User: The target is a UspA domain-containing protein from Desulfovibrionaceae: MEIKRILLPVDGSKSSLTAAGEAASLANIFTADVLLVHCNEVFPNLKQHLDYAREVAKLSNEILGPARDILQDHNIRYVERVVDGSPAEEIAELARREKCDLIVMSSRGRTVLEGLLLGSVTQRVLKLAPCRVLVIPAGS

The starting binder is a nanobody: EVQLVESGGGLVQAGGSLGLSCSASGLTLSDYYNGWYRQAPGKQREFVARINSLGGTSYADTVKGRFTISRDNAKNTVYLQMNSLKPEDTAVYYCSSGRPFEEDYWGQGTLVTVSS

Predicted structure:
Amino acid sequence: MEIKRILLPVDGSKSSLTAAGEAASLANIFTADVLLVHCNEVFPNLKQHLDYAREVAKLSNEILGPARDILQDHNIRYVERVVDGSPAEEIAELARREKCDLIVMSSRGRTVLEGLLLGSVTQRVLKLAPCRVLVIPAGS
Amino acid sequence: EVQLVESGGGLVQAGGSLGLSCSASGLTLSDYYNGWYRQAPGKQREFVARINSLGGTSYADTVKGRFTISRDNAKNTVYLQMNSLKPEDTAVYYCSSGRPFEEDYWGQGTLVTVSS
Repeated sequence: MEIKRILLPVDGSKSSLTAAGEAASLANIFTADVLLVHCNEVFPNLKQHLDYAREVAKLSNEILGPARDILQDHNIRYVERVVDGSPAEEIAELARREKCDLIVMSSRGRTVLEGLLLGSVTQRVLKLAPCRVLVIPAGS
Repeated sequence: EVQLVESGGGLVQAGGSLGLSCSASGLTLSDYYNGWYRQAPGKQREFVARINSLGGTSYADTVKGRFTISRDNAKNTVYLQMNSLKPEDTAVYYCSSGRPFEEDYWGQGTLVTVSS
């Protein structure tokens, strides 16, 4: 099994940063590249405002920053992407298009529902993914 | 046309030292990740060392403390200083340059033989 291209989606949650740490460790083991991605859930009925795209880009960069720091600290070869749309669909499409060998993601994201083992994005990625998915448990 | 040319390989006694260099043409090494890999007979090619565009380095566990990667931007050359060599370090050493999610450029390799 060769892992050369790892897709790492992040959403700003602590659990996604735990997944980033695991992805960095795996990338070192396999000498793999990491695609660090954040998916903005677009809300097209928000105010029409000249600064809307700029504010979304600023927020996306803030979400990417801590994961970027982890990858940089481990000297991982990485590229960043920001995509817009439904997270699970965009993650799966990006993995297919970029020919990723592994998706590394947390079991849950920003929204933690009581009693759920897996968040809704993670559940859907498991159904759509074109490659192996490594799910990192959220919490202890 | 991009070319990476390794030099400095040869025969060395165990415990000795050897310096490898990789000269690049057709690209500016400081814009890329630069690395050294090695392949022993009958084995898969393995990572040895990497230096990123900002000068950050990483090493395989098997060479940490013995090998040092460096880059001279003015000469467009990356180096691998190998100290405390062991017979297990015997391999063809390749330099590489690349960006994530793109095909890497590779040199033709230089043979290092460490005798006991």

Where does it sit on the target?

Model: It covers a loop and strand running from target N75 to V79, plus the neighboring strand at D33 to L35. The binder's CDR2 hydrogen-bonds to target N75, while CDR1 and CDR3 meet at target R77, and CDR3 reaches across the strands. Numbering is sequential along each chain, with no antibody scheme. However plausible they seem, all structures and binding effects here are predictions, not measurements.

User: Each trial is compared with the parent, the best design so far. What do the binder changes D31S, S53T and R99N do together?

Model: Predicted binding is far weaker. Binder D31 and S53 have no regular partner, and R99 bonds to target R77 through its backbone, which asparagine also has. The variant cannot be placed reliably, and the old contacts do not explain why.

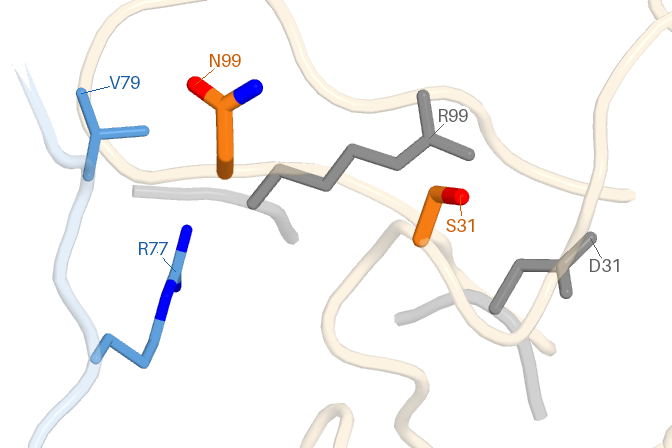
R99N and D31S with target R77 and V79, showing old side chains in gray, new ones in orange and target residues in blue. Each close-up shows one of several predicted models, with close polar atoms joined by dashes; the text follows the consensus of the predictions, so the two can differ.

User: What about Y33E?

Model: It underperforms badly in silico. Binder Y33 lies against target R77 and hydrogen-bonds to the I76 backbone, whereas the glutamate variant has no dependable pose. An opposite charge is apparently no substitute for a ring beside this arginine.

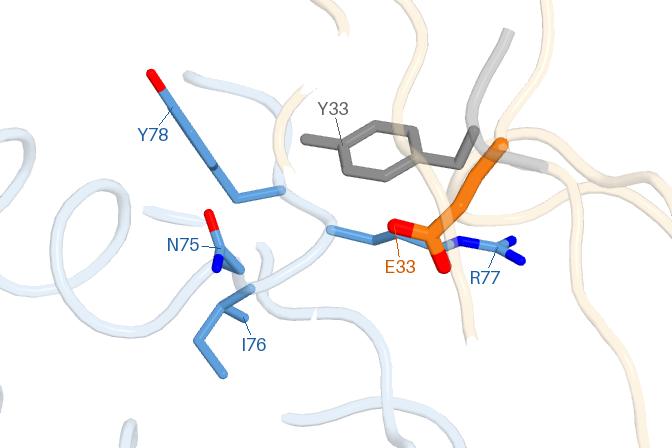
Y33E with target N75, I76, R77 and Y78.

User: And G56E, S58A and D104Y?

Model: Computed binding goes down sharply. In the parent, G56 and S58 hydrogen-bond to target N75, and D104 forms a salt bridge with target R77. The variant's placement is uncertain. Losing the hydroxyl or that salt bridge could matter, but no single change can be blamed.

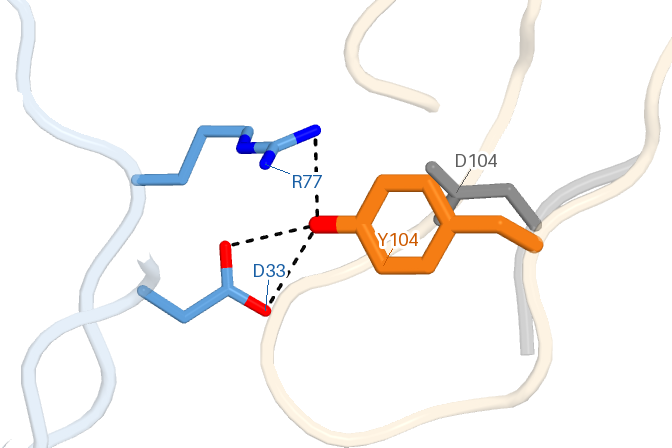
D104Y with target D33 and R77.

User: How does F101L fare?

Model: It is predicted to destabilize the complex severely. Binder F101 nestles among target R5, D33, V34, L35, V79, E98 and C100, with its backbone bonded to D33. Leucine gives no convincing arrangement, suggesting that this patch needs a broad, flat ring as well as hydrophobicity.

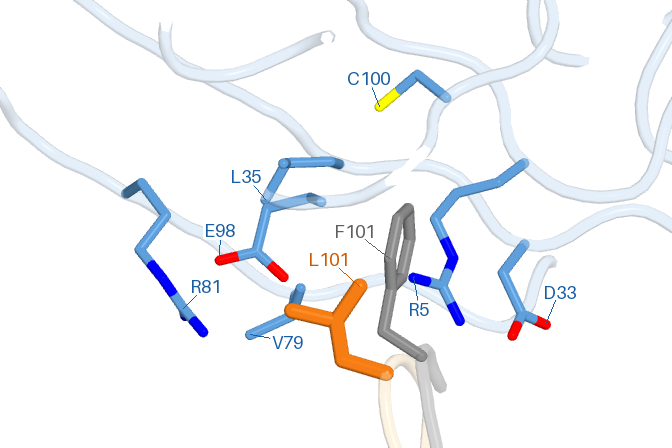
F101L with target residues including R5, D33, L35 and V79.

User: What happens with S58T?

Model: Predicted binding is about the same, so the parent stays. Threonine, like serine, touches and hydrogen-bonds to target N75, so its extra methyl seems tolerated. Binder Y33 loses its bond to the target I76 backbone without evident net cost.

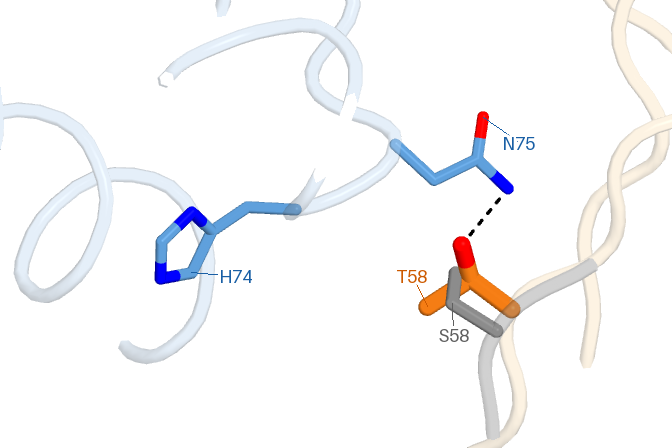
S58T with target H74 and N75.

User: What about combining N52D, P100Y and F101Q?

Model: The combination is predicted to diminish binding greatly. In the parent, N52 hydrogen-bonds to target N75, P100 rests on target D33, R77 and Y78, and F101 covers the strand patch. No trustworthy pose emerges afterward. Losing the F101 ring might suffice, given F101L, but this trial cannot separate the changes.

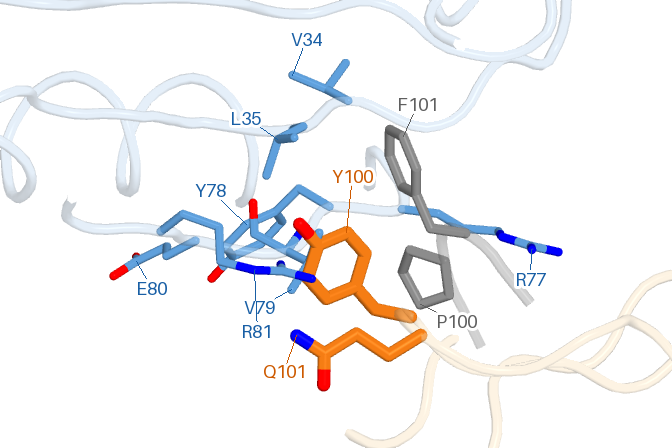
F101Q and P100Y laid onto the parent's pose, with target V34, L35 and R77 through R81.

User: And L54E?

Model: Computed binding goes up, and this becomes the parent. Neither leucine nor glutamate keeps a steady hold on the target here, so direct contacts do not explain the gain.

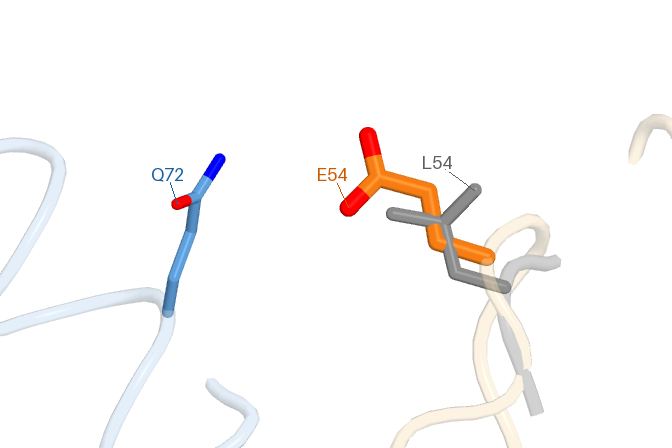
L54E with target Q72.

User: What does G56R do?

Model: It performs about equally in silico and is not kept. In this parent, G56 has no lasting target contact. Arginine reaches target Q72, but binder framework residue F47 loses touch with target T31, so gain and loss may cancel.

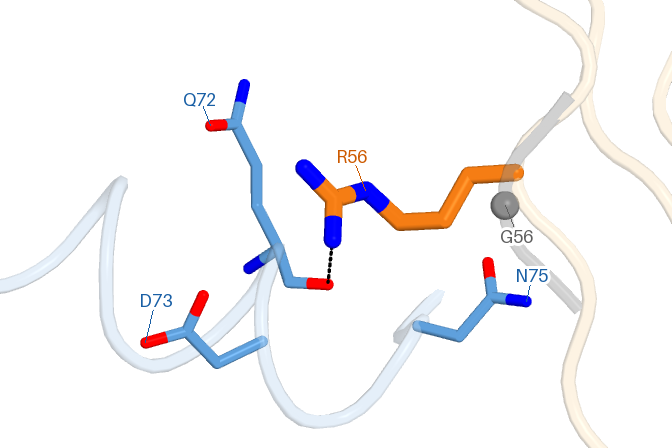
G56R with target Q72, D73 and N75.

User: What if G56R comes with Y33W and S58Q?

Model: Predicted binding is stronger, and all three changes carry forward. Where the parent's Y33 touches only target R77, the larger W33 also covers N75 and I76. Binder R56 hydrogen-bonds to the backbones of target Q72 and D73 and leans on N75; arginine suits the exposed carbonyls typical of a helix end. Binder position 58 trades its contact with target N75 for a hydrogen bond to N28, while binder R50 stops resting on target R77. Credit belongs to the set, since G56R alone is neutral and the others are not isolated.

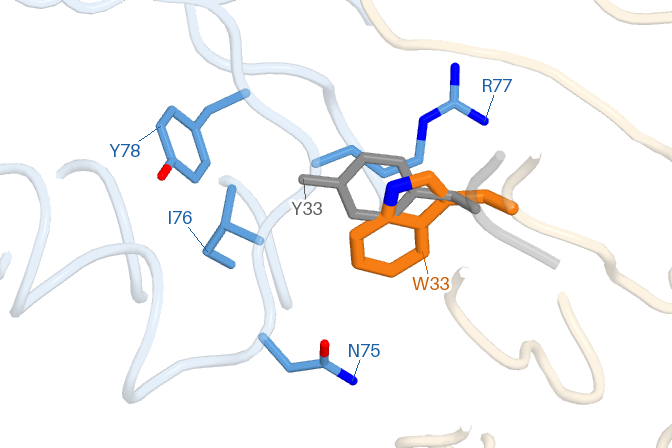
Y33W with target N75, I76, R77 and Y78.

User: How does Q58F compare?

Model: It underperforms in silico, so Q58 stays. Phenylalanine lies against target Q72 and N75 but cannot hydrogen-bond to N28. Nearby, binder W33 exchanges target N75 and I76 for Y78, and binder R56 loses its bond to target Q72. New packing of binder F47 on target N75 and binder R50 on target R77 apparently does not compensate.

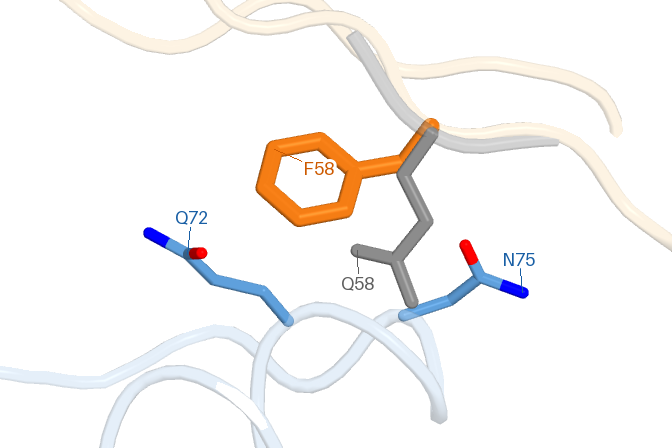
Q58F with target Q72 and N75, the old binder laid onto the new pose.

User: What about S53T alone?

Model: It is predicted to boost binding and joins the parent. Neither residue consistently touches the target, so the contacts offer no reason. S53T also appears in the first trial, on a different parent, which shows that a group's outcome need not apply to each member.

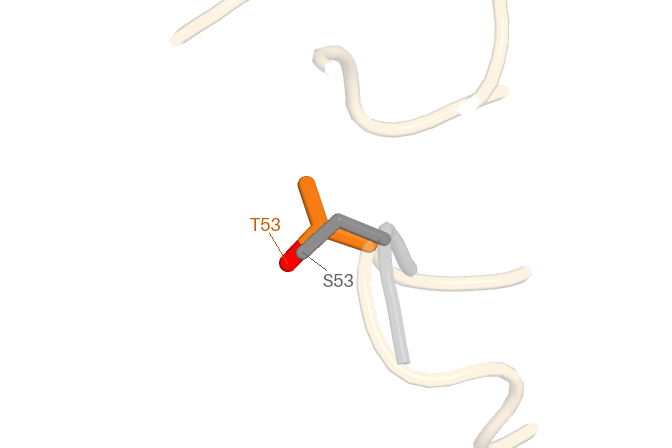
S53T, with no target residue close enough to draw.

User: And F101V?

Model: Computed binding goes down steeply. Of the broad target patch under binder F101, valine reaches only R5, and the backbone bond to target D33 disappears. Binder W33 and R56 also lose contact with target N75, and R56 its bond to target D73. As with leucine, the side chain is probably too small or the wrong shape to anchor the interface.

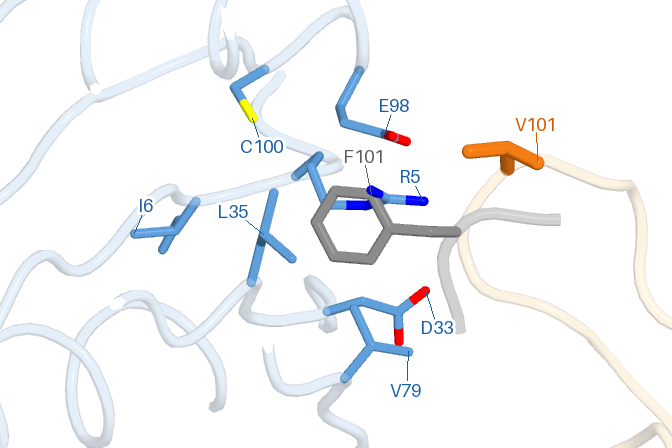
F101V with target residues including R5, D33, L35 and V79.

User: What does Q58N do?

Model: Predicted binding is weaker. The shorter amide touches and bonds to target N75 instead of N28. Binder R50 no longer sits near the like-charged target R77, but any relief seems insufficient. Together with Q58F, this suggests that reaching N28 is what makes glutamine useful.

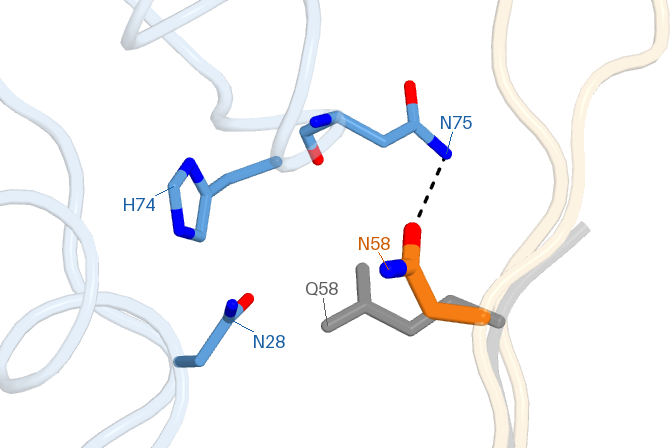
Q58N with target N28, H74 and N75.

User: How about T57V, G98V and P100N?

Model: Together they are predicted to destabilize the complex greatly. Binder T57 and G98 only graze target N75 and R77, respectively, whereas P100 sits against target D33, R77, Y78 and V79. The variant has no reliable placement. Replacing glycine and proline may reshape CDR3, though the individual effects are unknown.

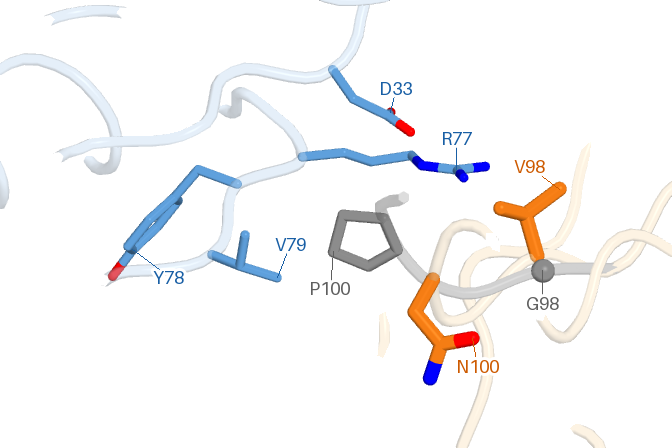
P100N and G98V laid onto the parent's pose, with target D33, R77, Y78 and V79.

User: And W33F?

Model: It underperforms by a wide margin in silico. Phenylalanine keeps the contact with target R77 but loses N75 and I76. Being aromatic seems insufficient in this parent, where tryptophan's larger surface spans the loop.

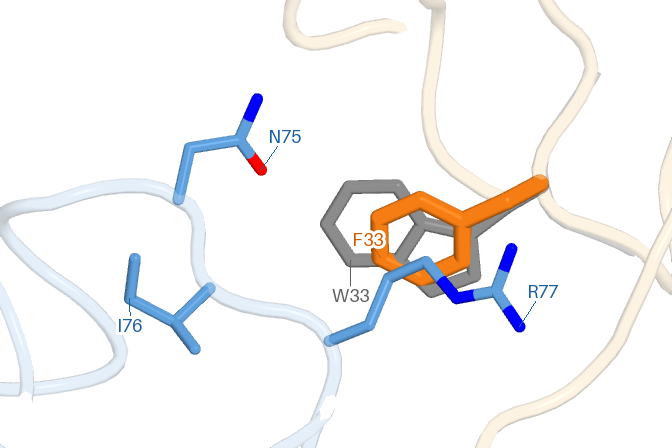
W33F with target N75, I76 and R77.

User: Which design is best overall?

Model: The one carrying Y33W, S53T, L54E, G56R and S58Q, with a confidently modelled interface and far stronger predicted binding than the start: EVQLVESGGGLVQAGGSLGLSCSASGLTLSDYWNGWYRQAPGKQREFVARINTEGRTQYADTVKGRFTISRDNAKNTVYLQMNSLKPEDTAVYYCSSGRPFEEDYWGQGTLVTVSS

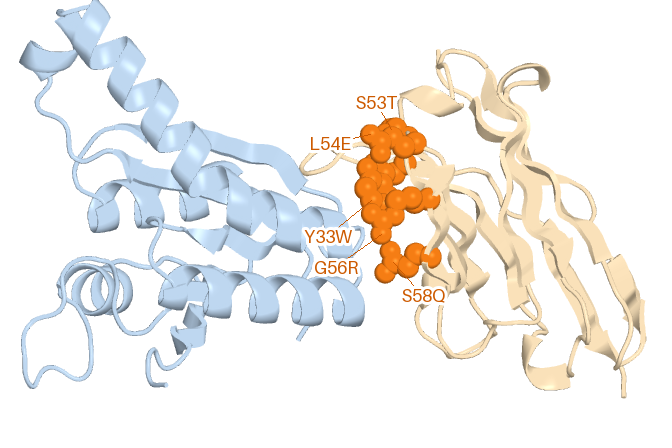
The whole final complex, with the target pale blue, the binder pale orange and side chains that differ from the start as orange spheres.

User: What does this target want from a binder?

Model: The predictions favor large aromatic anchors: binder F101 on the target patch around L35 and V79, and binder W33 across target N75 to R77. In CDR2 they favor long polar side chains, with Q58 reaching target N28 and, alongside W33 and Q58, R56 bonding to the target backbone at Q72 and D73. Binder T53 and E54 are favored for reasons the contacts do not reveal.

The best design also retains binder P100 against the target strands, N52 bonded to target N75 and D104 paired with target R77, though none is tested alone. The predictions argue against smaller aliphatic residues at binder position 101, glutamate or phenylalanine at 33, and a shorter amide or phenyl ring at 58.